# Designing a minibinder against a Sphingobium DUF6285 protein

The target is a DUF6285 domain-containing protein from Sphingobium, and the sequence shown may be a single domain of it.

Target sequence: MQDEPGASELLDAVARFLRDDLGRLGQGETRFHALVTANAVDLARREIDLAPGFDEAERQRLSVLLGEDGDCRTLNALLCARLRSGALTADDPLVGEHLWLTTMEKLAVDQPHYSANLRARKMVRPTRFTDSHLRAADEKGGATNARKTKHESSH

Starting binder, 64 residues: MDFTNFSTEEKKFLVYIFLLAIIPNSEDEITIIQAIINNEELLEEYFEAFVDFMKDYYEKIEEQ

Computed backbone of the complex, before any changes:
């Protein structure tokens, strides 16, 4: 599929401008506001890039846990109802794993470097669910690919 | 090492605040956070994650 240079690329350019030009040259409140805004812009970019895959992975895990089909909102409401009633608990390894992966997915949007470090540390118990969407998100962050390209490009 | 001296109640409070910052507020998200902090194994894993997050965050502030 041919995508337009899209919102993700525009937001990346805006964040770089805020940090590299406005944030570097600004002082006091102007510098602070530029850097805070750049972080918010990068967050929005990561949401655009990552949320559809994370939402579908979350929905699939919930469907397995609950034995039901539906959208994430409906399935999360059911999960929470069963947690409140005690019909499910976090002692169930599948529940614990699902909650951990959901937390890591939210961190990948908010703090991608930190989320990758946490995923490198496995949970104490074996997992049933895959983390392939999280690993793909690290690769889509581009740091590894951009680093390799720059190192290999001269001659 | 220093972070191993927190009481269980202190860990619950810190993990609770940490997850509130990550998970936007709704009544469903509060239910999820409570399920985490009231499970002993998950509380310890999330507290270690919180400690690692704070070390990383502090290191980035010092670089500014």
């Amino acid at each position: 599929m041919q995508d337009e240079p899209g919102a993700s690329e525009l937001l990346d350019a805006v964040a770089r401008f805020l940090r590299d030009d406005l944030g570097r040259l600004g002082q006091g409140e102007t510098r602070f506001h530029a850097l805070v805004t750049a972080n918010a812009v990068d967050l929005a970019r990561r949401e655009i890039d990552l949320a559809p895959g994370f939402d579908e992975a979350e929905r699939q895990r919930l469907s397995v846990l609950l034995g039901e089909d539906g959208d994430c909102r409906t399935l999360n409401a059911l999960l929470c109802a069963r947690l409140r009633s005690g019909a499910l608990t976090a002692d169930d390894p599948l529940v614990g794993e699902h909650l951990w992966l959901t937390t890591m997915e939210k961190l990948a949007v908010d703090q991608p470097h930190y989320s990758a470090n946490l995923r490198a540390r496995k949970m104490v118990r074996p997992t049933r669910f895959t983390d392939s969407h999280l690993r793909a998100a690290d690769e889509k962050g581009g740091a590894t690919n951009a680093r390799k390209t720059k190192h290999e490009s001269s001659h | 090492m220093d972070f191993t001296n927190f009481s269980t109640e202190e860990k619950k409070f810190l993990v609770y605040i940490f997850l509130l910052a990550i998970i936007p507020n709704s009544e469903d998200e509060i239910t999820i956070i409570q399920a985490i902090i009231n499970n002993e194994e998950l509380l310890e894993e999330y507290f270690e994650a919180f400690v690692d997050f704070m070390k990383d965050y502090y290191e980035k502030i010092e670089e500014q």

The site is mostly helical. It combines nonpolar target residues such as Cys80, Leu83, Leu99, Trp100 and Leu107 with polar ones such as Arg84, Asp91, Tyr114 and Arg121. The starting binder meets it chiefly through its second and third helices. Below, residues numbered up to 64 belong to the binder, and all higher numbers belong to the target.

All structures and binding outcomes here come from computation, not experiment. Each design is made from, and compared with, the best so far, called the working design.

1. L42I changes a leucine in the binder's third helix that rests against target Gly96. The mutation is predicted to weaken binding, and the starting binder remains the working design. No reliable pose emerges. Glycine leaves room for a close approach, and isoleucine, which branches nearer the backbone, may fit that space less well.

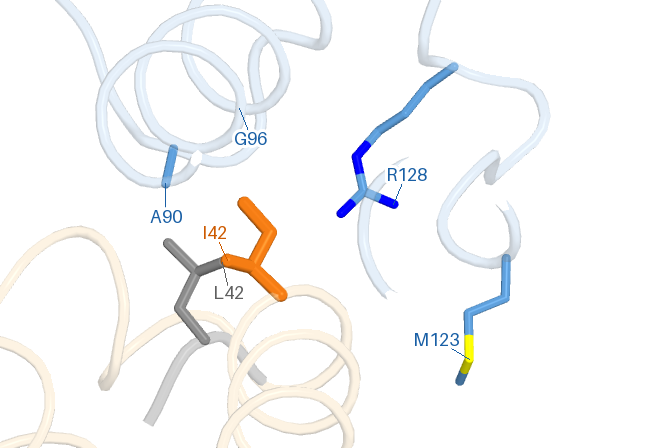
L42I near target Ala90 and Gly96, with the old side chain in gray, the new one in orange and target residues in blue. Here and below, any dashes link polar atoms that lie close in one sampled model; the text follows the consensus of the predictions, so the two can differ.

2. N39D alters a binder loop residue that hydrogen-bonds to target Asp91 and to the backbone of Ala90. Predicted affinity is much lower, so the mutation is dropped. The complex cannot be modelled with confidence, but chemistry suggests a cause: aspartate lacks the amide's hydrogen-bond donor and would bring a negative charge up to Asp91.

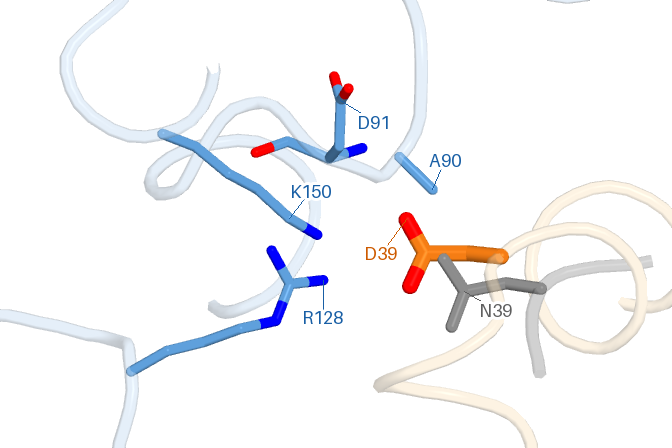
N39D with target Ala90 and Asp91.

3. D28L + L42I replaces a second-helix aspartate lying against target Cys80, along with the leucine on Gly96. The predicted effect is negative, and neither mutation is kept. The pose is again uncertain. Since L42I is unfavorable alone, the result says little about Leu28 except that it does not rescue the design.

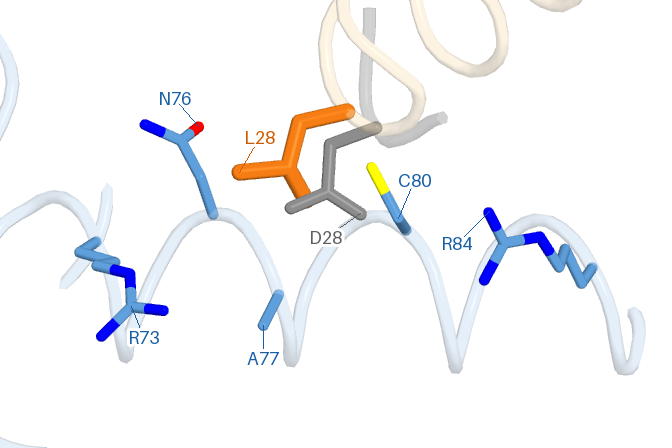
D28L with target Asn76, Cys80 and Arg84.

4. In D28I + E41K + A49M, binder Asp28 starts against Cys80, Glu41 has no stable target contact, and Ala49 lies on Trp100 and Leu118 with a backbone hydrogen bond to Tyr114. The combination is predicted to strengthen binding and becomes the working design. Ile28 touches Asn76 as well as Cys80, Met49 spreads over Trp100, Thr103, Met104 and Tyr114, and binder Asp52 gains a hydrogen bond to Tyr114. Lys41 sits near the like charge of Arg128. Broader nonpolar packing is a plausible reason, though no single mutation can be credited.

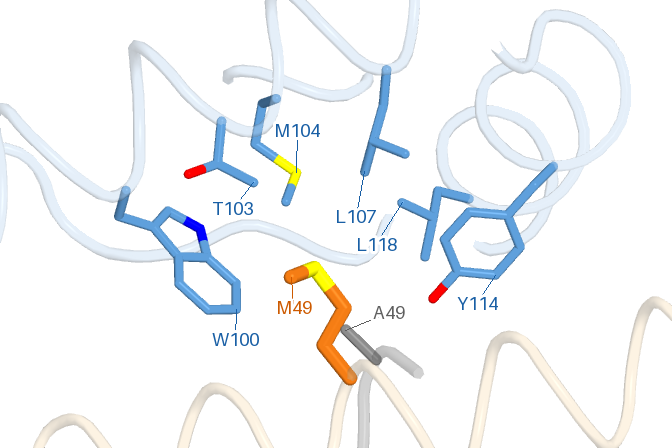
A49M among target Trp100, Thr103, Met104 and Tyr114.

5. D52R + F53Q + D56L rewrites a stretch of the third helix. All three original residues touch target Tyr114; Asp52 also forms a salt bridge with Arg121, Phe53 meets Gln111, and Asp56 hydrogen-bonds to His113 and Asn117. Predicted affinity is far lower, and the design is discarded. With no dependable pose, the likely causes are an arginine facing Arg121 and the loss of both an aromatic ring and hydrogen bonds.

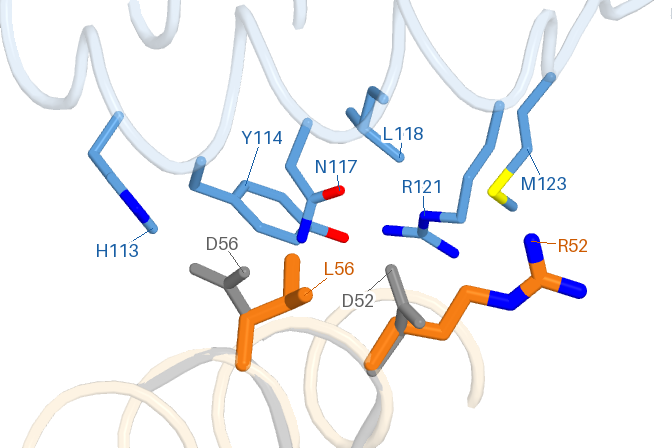
D52R and D56L, overlaid on the working design's pose, near target His113, Tyr114, Asn117 and Arg121.

6. I23Y + M49S changes a loop isoleucine that touches target Lys106 and the methionine lying across Trp100, Thr103, Met104 and Tyr114. The pair is predicted to weaken binding and is not retained. Tyr23 adds a hydrogen bond to Thr103, but Ser49 packs only against Trp100, and Asp52 loses its contacts with Tyr114. A small polar side chain may suit this largely nonpolar patch poorly, although Tyr23 could share the blame.

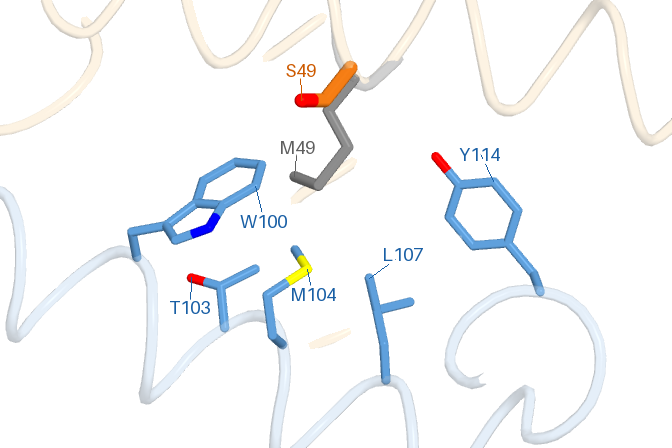
M49S with target Trp100, Met104 and Tyr114.

7. A35I + Y46W enlarges two binder residues. Ala35, in the second helix, touches target Leu83. Tyr46, in the third, lies against Trp100 and Thr103 and hydrogen-bonds to Thr103 and the backbone of Leu99 and Trp100. The predicted effect is strongly negative, so the working design stands. No trustworthy pose is found. Either larger side chain might crowd the interface, and tryptophan also lacks tyrosine's hydroxyl.

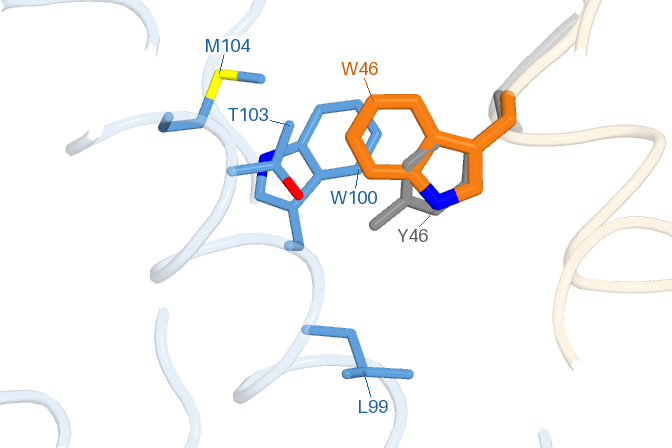
Y46W with target Leu99, Trp100 and Thr103.

8. I22F + T31L + Y46I replaces the first-helix contact with target Leu107, a threonine that touches Cys80 and hydrogen-bonds to Arg84, and Tyr46 beside Trp100 and Thr103. These mutations are predicted to weaken binding greatly and are rejected. The binder's placement becomes uncertain. Removing hydrogen-bonding hydroxyls from two helices may be responsible, but the bulk of Phe22 cannot be ruled out.

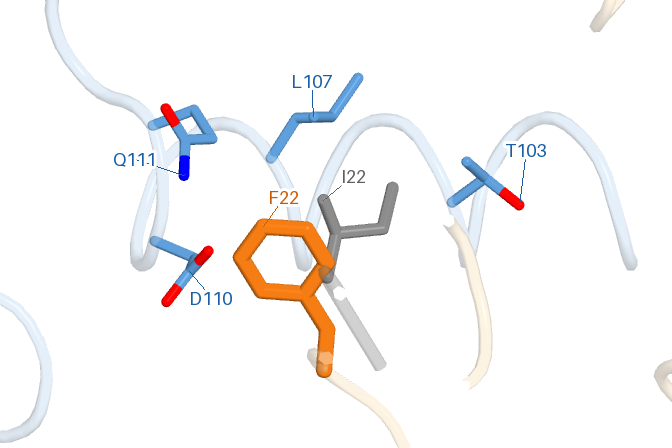
I22F, overlaid on the working design's pose, near target Thr103, Leu107 and Asp110.

9. D56Y replaces the third-helix aspartate that hydrogen-bonds to target His113 and Asn117 and touches Tyr114. Predicted affinity is much higher, and this becomes the working design. Tyr56 gives up those hydrogen bonds and packs against Tyr114 and Asn117. Nearby, binder Tyr57 gains a hydrogen bond to Gln111, Asp52 reaches Met123, and Met49 trades Thr103 for Leu118. The broad ring probably covers this surface better than aspartate does and helps seat the helix.

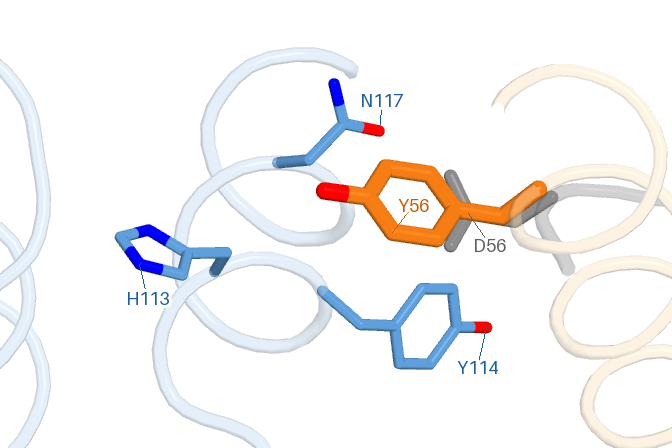
D56Y with target His113, Tyr114 and Asn117.

10. I22V + L42A + Y57K changes Ile22 on target Leu107, Leu42 on Gly96, and Tyr57, which lies against Gln111 and Tyr114 and hydrogen-bonds to Gln111. The predicted effect is negative, and the design is set aside. Val22 touches Lys106 and Leu107, but Ala42 only grazes Ala90, and Lys57 keeps the hydrogen bond without the ring's packing. Reduced packing at positions 42 and 57 is a reasonable explanation.

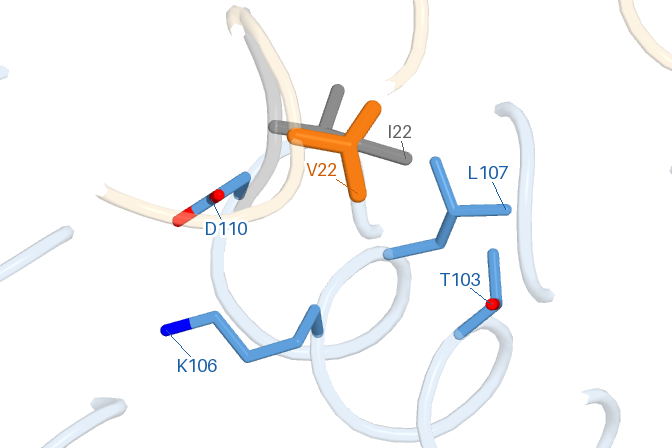
I22V with target Lys106 and Leu107.

11. I17T alters a first-helix residue with no persistent target contact. Predicted affinity is essentially unchanged, and the working design keeps isoleucine. Thr17 does not engage the target either, which probably explains why the added polarity matters so little.

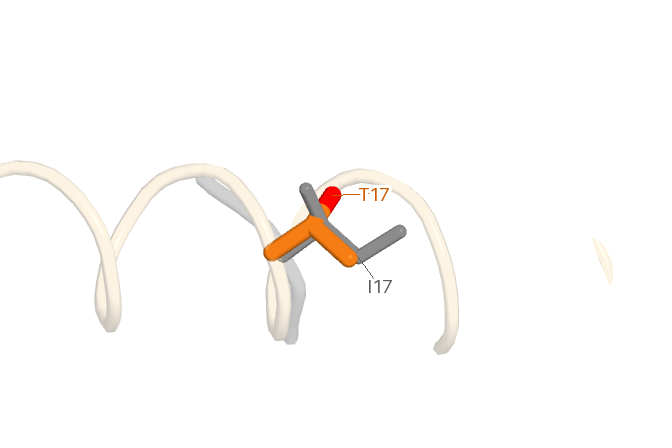
I17T, with no target residue near enough to be drawn.

12. E45Y + M49K + Y56V changes three third-helix residues: Glu45, salt-bridged to target Arg125; Met49, on Trp100, Met104 and Leu118; and Tyr56, on Tyr114 and Asn117. The set is predicted to weaken binding severely and is abandoned. No convincing pose results. A charge in the nonpolar patch and the loss of the ring at 56 are both plausible causes.

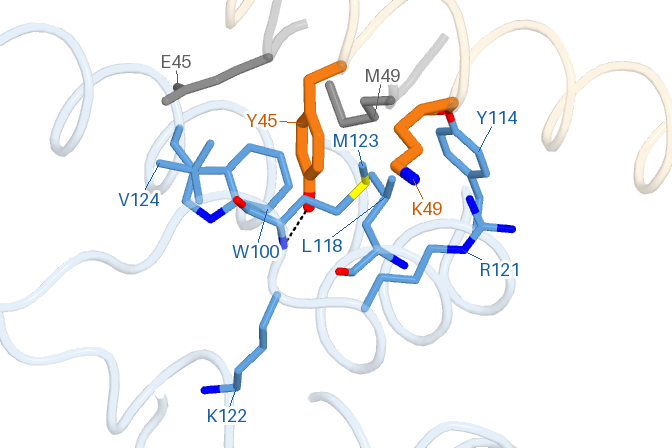
M49K and E45Y near target Trp100, Tyr114, Leu118 and Arg121.

13. Y56L changes only the tyrosine that packs against target Tyr114 and Asn117. Predicted affinity is far lower, so tyrosine stays. The model no longer places the binder confidently. Nonpolar character alone appears insufficient here, since leucine offers neither tyrosine's flat ring nor the hydrogen bonds of the earlier aspartate.

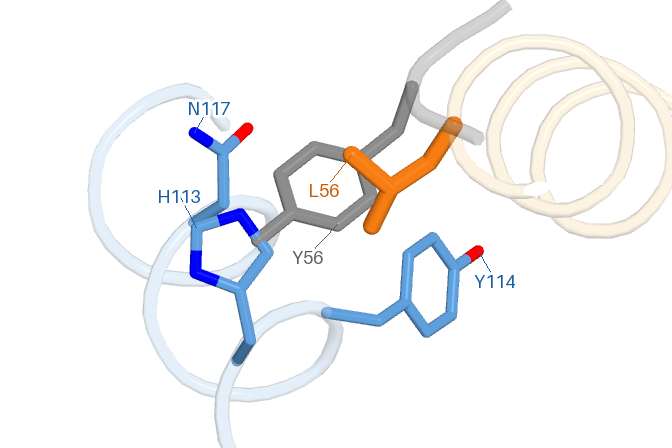
Y56L with target His113, Tyr114 and Asn117.

14. I22L + Y46F + F53L makes conservative changes to the residues lying on target Leu107, on Trp100 and Thr103, and on Gln111 and Tyr114, respectively. The predicted effect is negative, and none is carried forward. Leu22 extends to Lys106 and Asp110, while Leu53 loses Gln111. Phe46 preserves the packing but none of tyrosine's hydrogen bonds. This suggests that the hydroxyl matters, although its effect is not isolated.

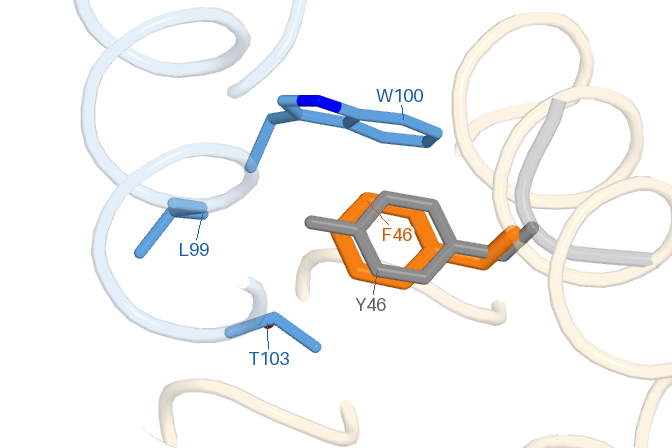
Y46F with target Leu99, Trp100 and Thr103.

15. E48V replaces a third-helix glutamate that rests on target Met123. The predicted effect is neutral, and the mutation is not adopted. Val48 makes only glancing contact with Met123, so this interaction probably contributes little.

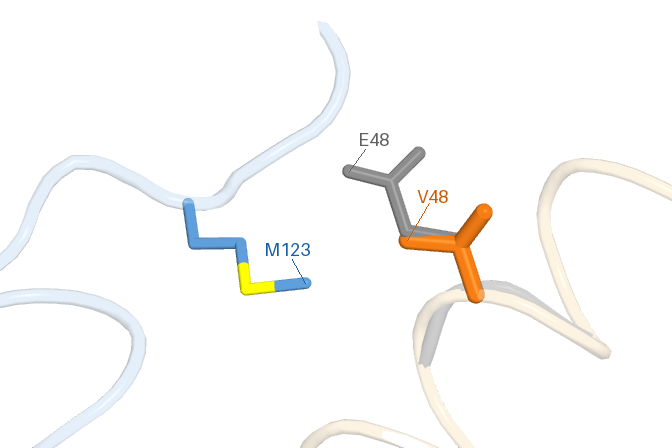
E48V beside target Met123.

16. M49V shortens the side chain that packs against target Trp100, Met104 and Leu118. Predicted affinity is about the same, and the working design is unchanged. Val49 keeps only Trp100 and the backbone hydrogen bond to Tyr114. The lost contacts come at no evident cost, which suggests that a nonpolar residue here need not be long.

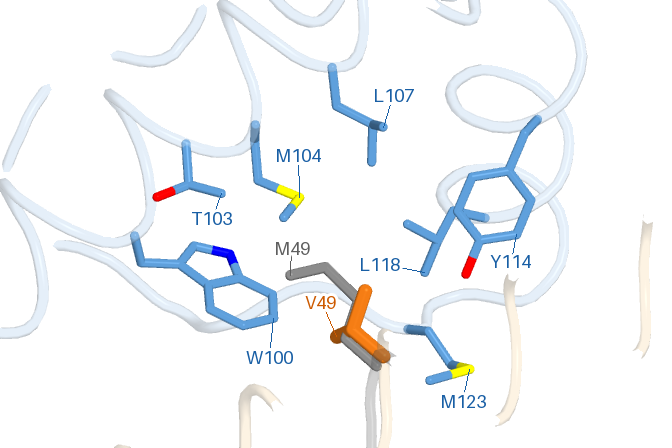
M49V with target Trp100, Met104, Tyr114 and Leu118.

17. I28D + I32L changes two second-helix isoleucines, the first on target Asn76 and Cys80 and the second on Leu99. Together they are predicted to leave binding much as it was, and they are not kept. Asp28 touches Cys80 and forms a salt bridge with Arg84, while Leu32 meets Leu79, Cys80 and Leu99. Position 28 may accept either packing or charge pairing, unless the two mutations offset each other.

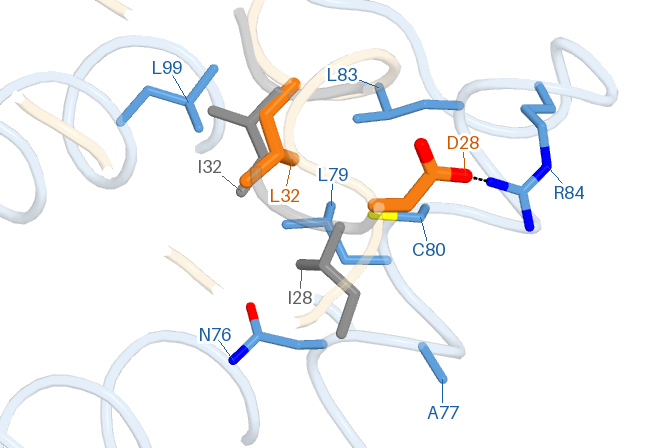
I32L and I28D with target Leu79, Cys80, Arg84 and Leu99.

18. L42D puts a charge in place of the leucine on target Gly96. The mutation is predicted to weaken binding, so leucine is retained. Asp42 forms a salt bridge with Arg125 but no longer packs against Gly96. The ion pair apparently fails to repay that loss, and the results with isoleucine and alanine also point to a preference for leucine's shape.

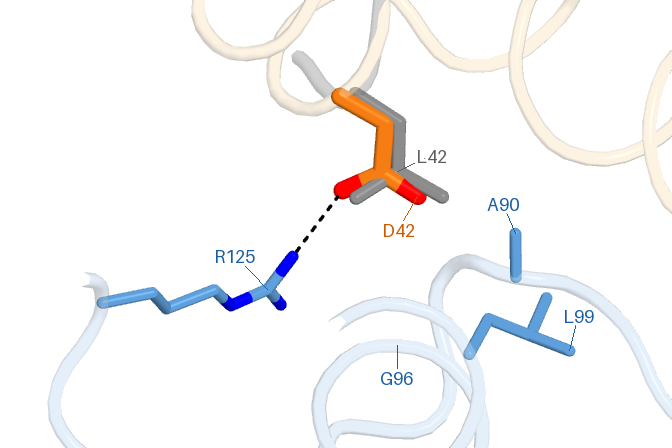
L42D with target Gly96 and Arg125.

19. E45Q + M49L changes the glutamate salt-bridged to target Arg125 and the methionine on Trp100, Met104 and Leu118. Predicted affinity is higher, and the pair enters the working design. Gln45 exchanges the salt bridge for packing against Trp100 and Arg125. Leu49 keeps methionine's packing partners and also lies against Tyr114. A closer fit around Trp100 may explain the gain, but the two contributions cannot be separated.

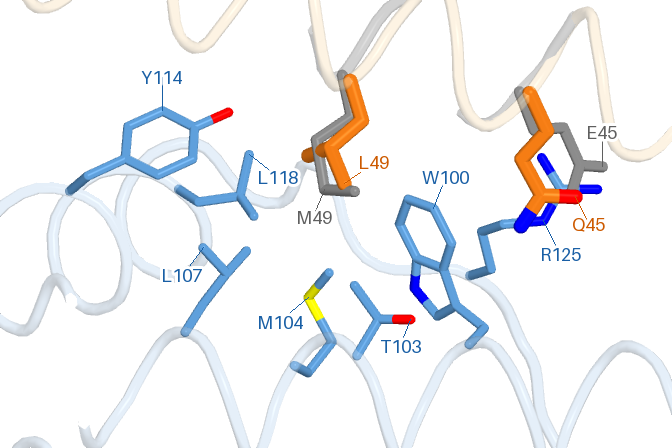
M49L and E45Q with target Trp100, Met104, Tyr114, Leu118 and Arg125.

Design 19 is the best overall. It carries D28I + E41K + E45Q + A49L + D56Y relative to the start, has much higher predicted affinity, and forms a confidently modelled interface.

Final binder: MDFTNFSTEEKKFLVYIFLLAIIPNSEIEITIIQAIINNEKLLEQYFELFVDFMKYYYEKIEEQ

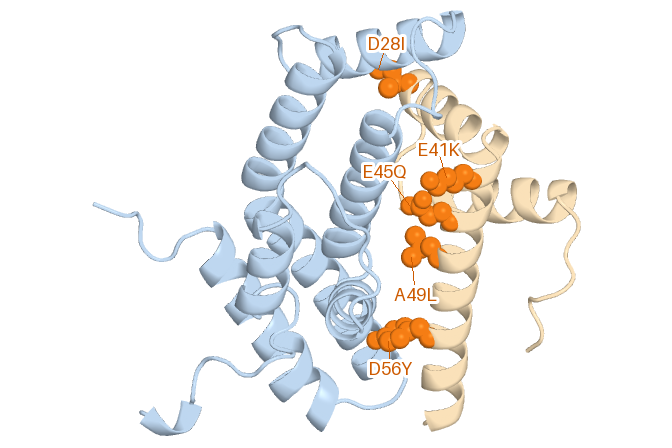
The whole final complex, with the target in pale blue, the binder in pale orange and side chains that differ from the start as orange spheres.

The predictions favor a binder whose third helix covers target Trp100 and Tyr114. Single mutations give the clearest guidance: tyrosine at binder position 56 against Tyr114 and Asn117, leucine at 42 against Gly96, and asparagine at 39 beside Ala90 and Asp91. Position 49 suits a nonpolar side chain, with valine and methionine comparable and leucine favored in combination with Gln45.

Evidence from combined mutations is less certain, but it supports keeping Tyr46 for its hydrogen bonds around Thr103, Asp52 opposite Arg121, and the rings of Phe53 and Tyr57 near Tyr114. On the second helix, it favors a small residue at 35 against Leu83 and Thr31 for its hydrogen bond to Arg84. Positions 17 and 48, and possibly 28 and 32, leave more freedom.

The predictions argue against aspartate at 39 or 42, isoleucine at 42 and leucine at 56. More tentatively, they disfavor a polar or charged side chain at 49, a positive charge at 52 and any replacement of Tyr46 that lacks its hydroxyl.